Biochemist: The target is a bacterial anti-sigma factor antagonist: MEIQQREQEGVLVFELSGKIIGGPDASKINDKLHEFSESGHLHVVADLSKVNWMNSSGLGIIISALTTVRNAGGELKIAAATEKIKNLLTITKLTNVIKLYDTVEEAIADF

The starting nanobody, numbered sequentially along its chain, is: DVQLQASGGGSVQAGGSLRLSCVASQNISDFALMGWYRQVPGSQRERVALIIADDTDYAGSVEGRFTISRDNAKNSIYLQMNNLKPEDSAVYYCRALAKRDYWGQGTQVTVSS

Computed backbone of the complex, before any changes:
Amino acid sequence: MEIQQREQEGVLVFELSGKIIGGPDASKINDKLHEFSESGHLHVVADLSKVNWMNSSGLGIIISALTTVRNAGGELKIAAATEKIKNLLTITKLTNVIKLYDTVEEAIADF
Amino acid sequence: DVQLQASGGGSVQAGGSLRLSCVASQNISDFALMGWYRQVPGSQRERVALIIADDTDYAGSVEGRFTISRDNAKNSIYLQMNNLKPEDSAVYYCRALAKRDYWGQGTQVTVSS
């Protein structure tokens, strides 16, 4: 999994690429979220536009990020997921707890 | 609203076993996640064992010693904790990620050397 991050209009955007299957990148995401959470309100968008596969450990990464963000009083949104990934998030019921958006810009605007 | 009631904590010698229970006030079959976290004073809650999309996920420190299970008919999850170590001492919280994020009140586990 490759991770790029940026700040856009006060929102932290994580661009994830490839396969989300767990491993050491999970702690890197969590550490970065803790850094931002100490600076105030934490609004986060996970950009899944380049994600082609995810397993249960990968869902665990998303849930860990959600936990960290909500503990800081913020919110996590998902944007630009492919149909395959949207179906996975729906079947696993994660769409009941995290809002999905077609684009990063729409997710940012709805904060 | 979902209410979660955790029980089964207590004191045990190192090498011993405990079984935790968490009962939900609603049907748990539609939850995205149920599982157990633990916390020692002054630290963040840490993941112990989760059921996500019908798969199990364990923290490395407990893998092979702890087993999470679910009984949908009783709206309950369980944590079987074997070969307990003093570092397993903590308050154990059950969590349900449903329409909202719900946490139980916790149950204390104390393992003496």

Structural biologist: All structures here are computed, and changes in binding reflect how a model rates each interface, with nothing measured.

Biochemist: What does I52V do in the binder's CDR2?

Structural biologist: Ile52 rests against the target's Leu59 and Ile63. The mutant is predicted to bind worse and has no reliable pose. Valine may be too short for that hydrophobic patch.

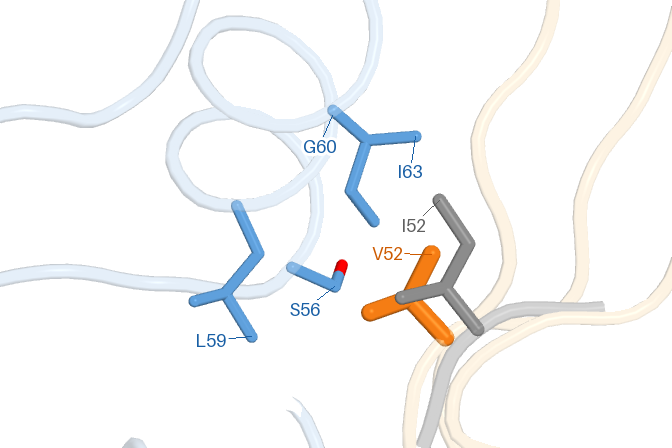
I52V near target Ser56, Leu59, Gly60 and Ile63, with the old side chain gray, the new one orange and target residues blue. Throughout, dashed lines are the polar contacts of just the one model drawn; the text counts only contacts that most of the models share.

Biochemist: How about D55Q in CDR2, with R95Y and A98R in CDR3?

Structural biologist: Asp55 hydrogen-bonds to target Ser56 and Arg95 to target Thr67, while Ala98 grazes target Asn96 and Val97. This mutant comes out behind in the prediction. Its placement is uncertain, so no single change can be blamed.

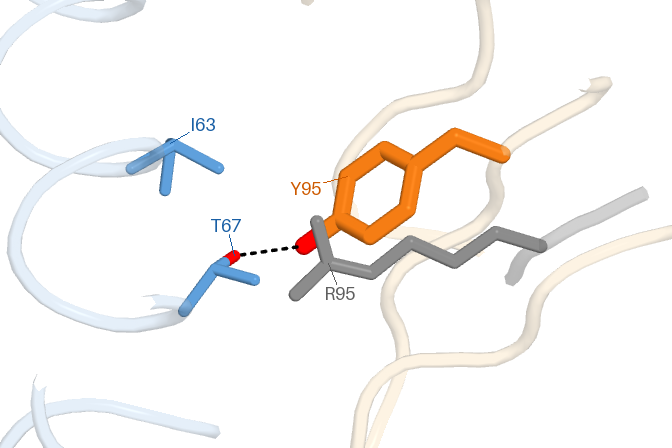
R95Y beside target Ile63 and Thr67.

Biochemist: And L33W, D55N and D101P?

Structural biologist: Leu33, in CDR1, touches target Ile63, Asp55 bonds to target Ser56, and CDR3's Asp101 brushes target Arg70. By the model, the mutant is less likely to bind, and no convincing complex emerges. Tryptophan could crowd the surface, or proline distort the loop.

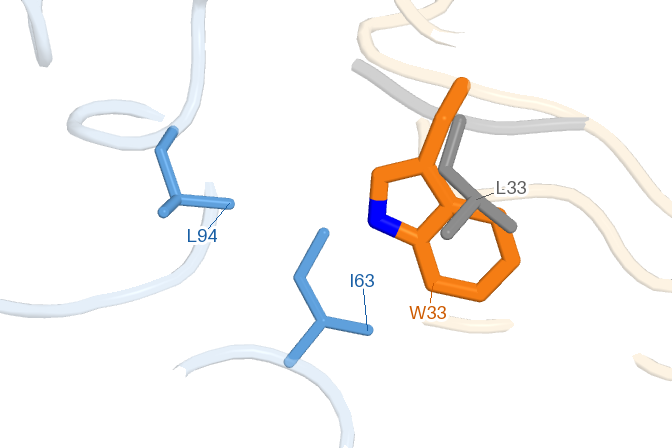
L33W, overlaid on the earlier pose, with target Ile63 and Leu94.

Biochemist: What happens with A32D and D57E?

Structural biologist: CDR1's Ala32 lies against target Lys93 and Leu94; CDR2's Asp57 has no lasting contact. Predicted binding is worse, with no dependable pose. A charge beside that leucine may be costly in this arrangement.

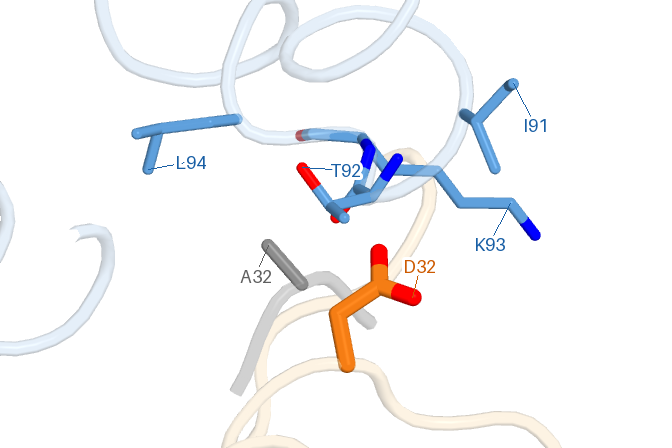
A32D with target Ile91, Thr92, Lys93 and Leu94.

Biochemist: What about A98V with D101L?

Structural biologist: Ala98 only skims target Asn96 and Val97, as Asp101 does target Arg70. The pair falls behind in the prediction, and the model cannot place it with confidence. Such faint contacts leave the cause unclear.

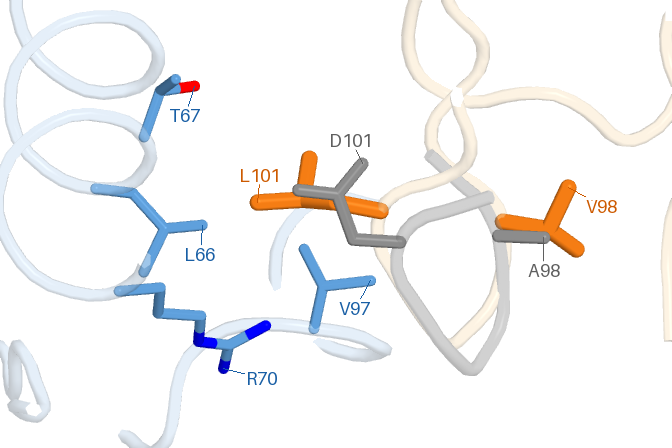
D101L and A98V near target Leu66, Thr67, Arg70 and Val97.

Biochemist: And R95L alone?

Structural biologist: It removes the arginine that bonds to target Thr67. The mutant is predicted to bind better and becomes the parent sequence. Leu95 hardly reaches Thr67, but the nanobody shifts: framework Tyr37 hydrogen-bonds to target Ser64, while Gln44 and Arg47 meet target His34 and Gly60, respectively. Ala32 leaves target Leu94, and Asp55 leaves target Ser56. A shorter, uncharged side chain probably permits this new seating.

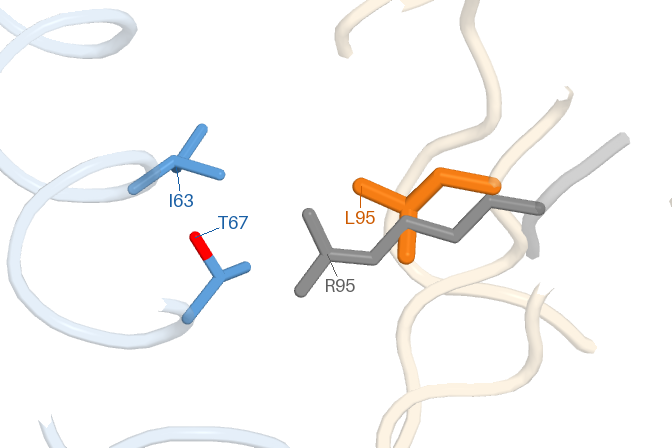
R95L beside target Ile63 and Thr67.

Biochemist: How does L50M fare in CDR2?

Structural biologist: Leu50 sits against target Ile63. The model makes this mutant less likely to bind. Methionine touches the same residue, so the contacts offer no explanation.

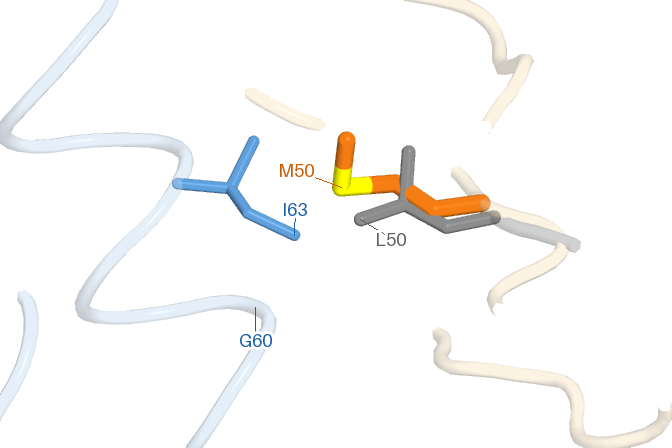
L50M near target Gly60 and Ile63.

Biochemist: Does reversing a CDR3 charge with K99E matter?

Structural biologist: Lys99 hydrogen-bonds to target Arg70 through its own backbone. Predicted binding is about the same, and the parent sequence keeps lysine. Glutamate retains the bond, which presumably needs no particular side chain.

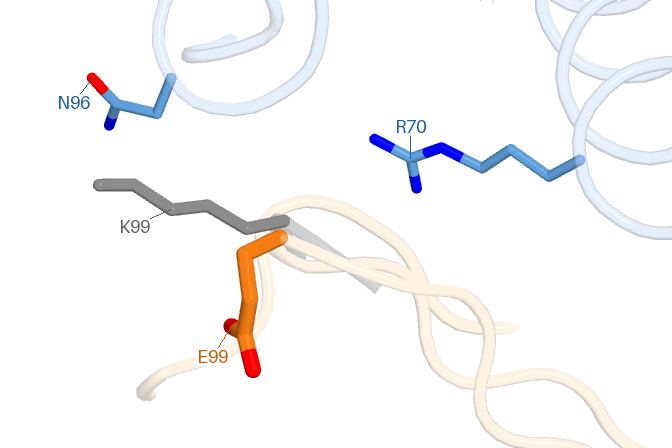
K99E with target Arg70 and Asn96.

Biochemist: What of D57N?

Structural biologist: Asp57 now touches target Ser56 and Ser57, hydrogen-bonding to the latter. The mutant is predicted to bind worse. Asparagine bonds to Ser56's backbone instead, and the binder's Leu97 loses target Ile63. A negative charge may suit these serines better than a neutral amide.

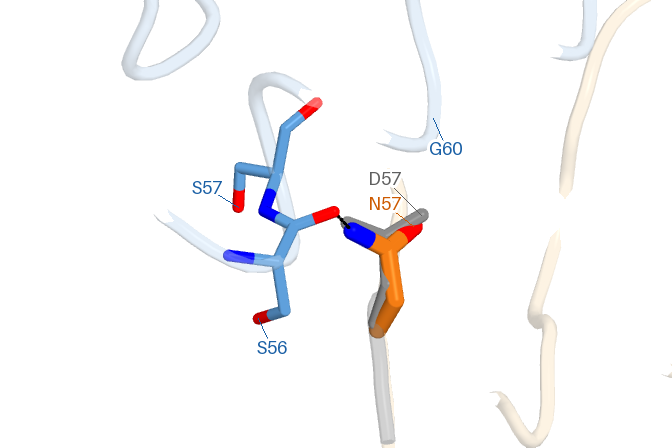
D57N near target Ser56, Ser57 and Gly60.

Biochemist: And A32D with D57E on this parent sequence?

Structural biologist: Here Ala32 touches only target Lys93, and Asp57 meets the serines. This time the pair comes out ahead in the prediction and is carried forward. Asp32 keeps Lys93 and hydrogen-bonds to target Asn96; Glu57 stays against both serines without the hydrogen bond. Leu33 gains target Leu94 and Val97, and Arg47 bonds to target Gly60's backbone, although Leu97 loses target Ile63. The shift that came with R95L probably gives these acids more suitable surroundings, though neither can be credited alone.

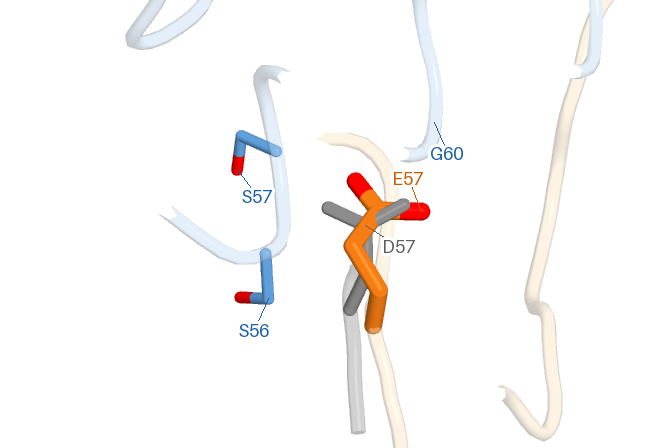
D57E near target Ser56, Ser57 and Gly60.

Biochemist: What do D32S, R100T and D101E do together?

Structural biologist: Asp32 meets target Lys93 and Asn96, and CDR3's Arg100 grazes target Arg70. Asp101 touches target Thr67 and forms a salt bridge with Arg70. The mutant is far less likely to bind, by the model. Ser32 bonds to Lys93's backbone, Thr100 has no stable contact, and Glu101 touches Arg70 without the bridge. Leu97 regains target Ile63, but the recent gains at Leu33 and Arg47 vanish. Losing those and the bridge plausibly explains the drop.

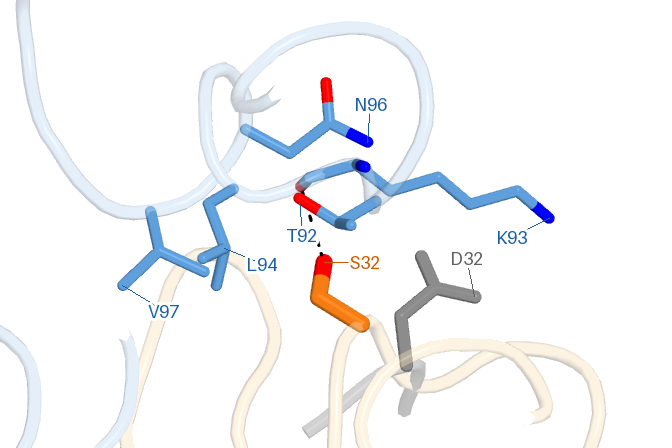
D32S with target Thr92, Lys93, Leu94, Asn96 and Val97.

Biochemist: How about A98G?

Structural biologist: Ala98's backbone hydrogen-bonds to target Arg70. Binding is predicted to improve, so glycine joins the parent sequence. That bond persists, while Asp32 loses its bond to target Asn96. The contacts don't explain the gain; perhaps glycine lets the loop bend more comfortably.

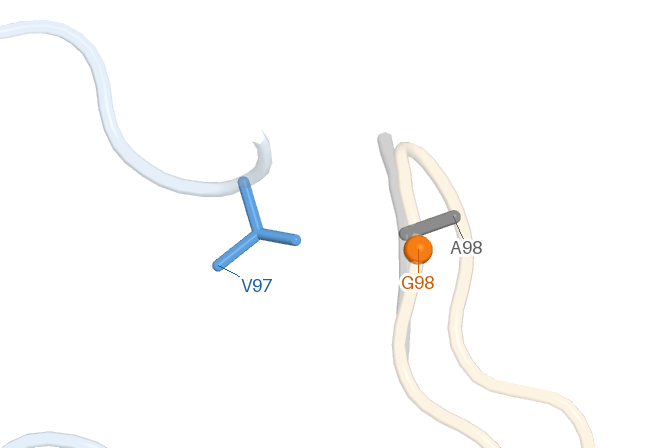
A98G beside target Val97.

Biochemist: And L97R with G98I?

Structural biologist: Leu97 leans on target Leu66, and Gly98's backbone bonds to target Arg70. The prediction puts this mutant far behind, without a trustworthy pose. Charge against a hydrophobic patch, bulk in the loop, or both could be responsible.

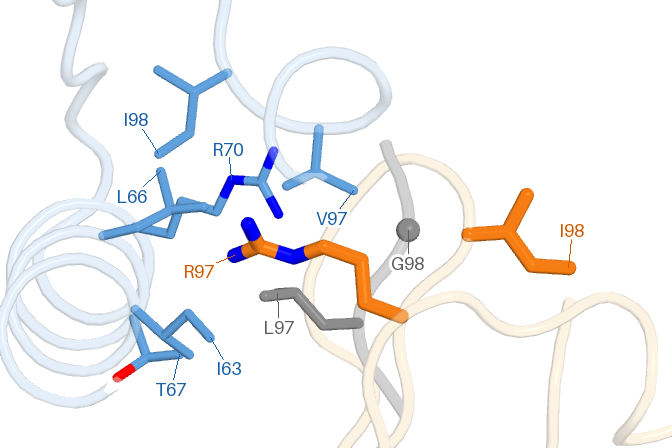
L97R and G98I, overlaid on the earlier pose, with target Ile63, Leu66, Thr67, Arg70, Val97 and Ile98.

Biochemist: What about I52L with D101S?

Structural biologist: Ile52 nestles against target Leu59, Ile63 and Thr92, while Asp101 touches target Thr67 and pairs with Arg70. The mutant is predicted to bind much worse, and its pose is unresolved. Serine cannot make a salt bridge, and leucine branches differently; either could matter.

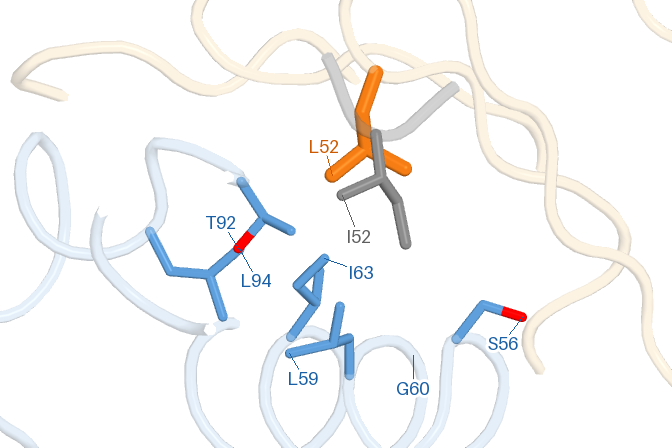
I52L, overlaid on the earlier pose, with target Ser56, Leu59, Gly60, Ile63, Thr92 and Leu94.

Biochemist: How do S29D, D32H and L50M fare?

Structural biologist: CDR1's Ser29 has no steady partner, Asp32 touches target Lys93, and Leu50 touches target Ile63. By the model, this mutant is more likely to bind, and it becomes the parent sequence. Asp29 stays free, His32 and Met50 keep their predecessors' partners, and Leu97 regains target Ile63, which may help. Since L50M alone lowered predicted binding earlier, its effect may depend on context, or the other changes may outweigh it.

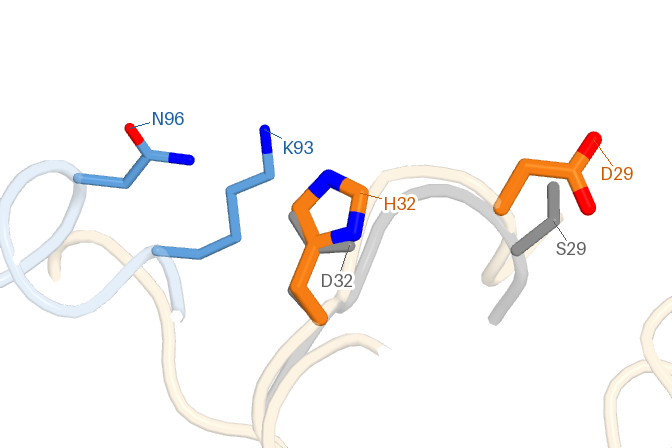
D32H and S29D with target Lys93 and Asn96.

Biochemist: And H32A with M50L?

Structural biologist: His32 lies along target Lys93, and Met50 against target Ile63. Restoring the starting residues leaves the mutant far behind in the prediction. Ala32 touches Lys93 and target Val97, and Leu50 keeps Ile63, but Leu33 trades target Leu94 and Val97 for Ile63. Position 32 may help seat its neighbor, since the mutant containing Ser32 lost those contacts too, though neither isolates it.

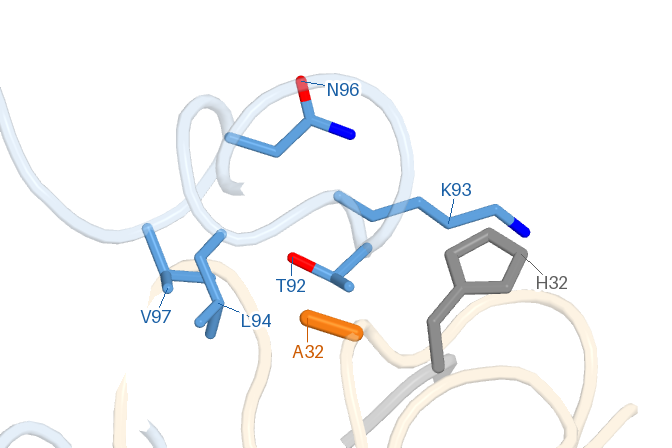
H32A with target Thr92, Lys93, Leu94, Asn96 and Val97.

Biochemist: Which design is best overall?

Structural biologist: The one carrying S29D, A32H, L50M, D57E, R95L and A98G. It has a confidently modelled interface and is predicted to bind far better than the start.

Its sequence is: DVQLQASGGGSVQAGGSLRLSCVASQNIDDFHLMGWYRQVPGSQRERVAMIIADDTEYAGSVEGRFTISRDNAKNSIYLQMNNLKPEDSAVYYCLALGKRDYWGQGTQVTVSS

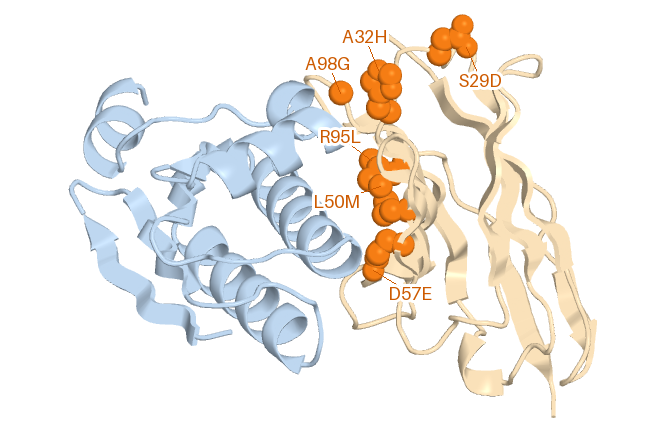
The final complex, with the target pale blue, the binder pale orange and side chains that differ from the start as orange spheres.

Biochemist: So what does this target want from a binder?

Structural biologist: The predictions favor hydrophobic side chains over its helical surface: the binder's Ile52, Met50 and Leu97 around target Leu59, Ile63 and Leu66, and Leu33 on target Leu94 and Val97. Leucine at binder position 95 favors a pose in which framework Tyr37 and Arg47 hydrogen-bond to target Ser64.

Around that core, they favor an acid at binder position 57 beside the target's serines, and Asp101 paired with target Arg70, which also bonds to the backbone of binder Gly98 and Lys99. His32 beside target Lys93 is supported only in combination, while binder position 99 tolerates either charge.

They argue against shortening the binder's Ile52 or neutralizing position 57. Less certainly, since these came with other changes, they discourage charge at binder position 97, bulk at 98 and replacing Asp101.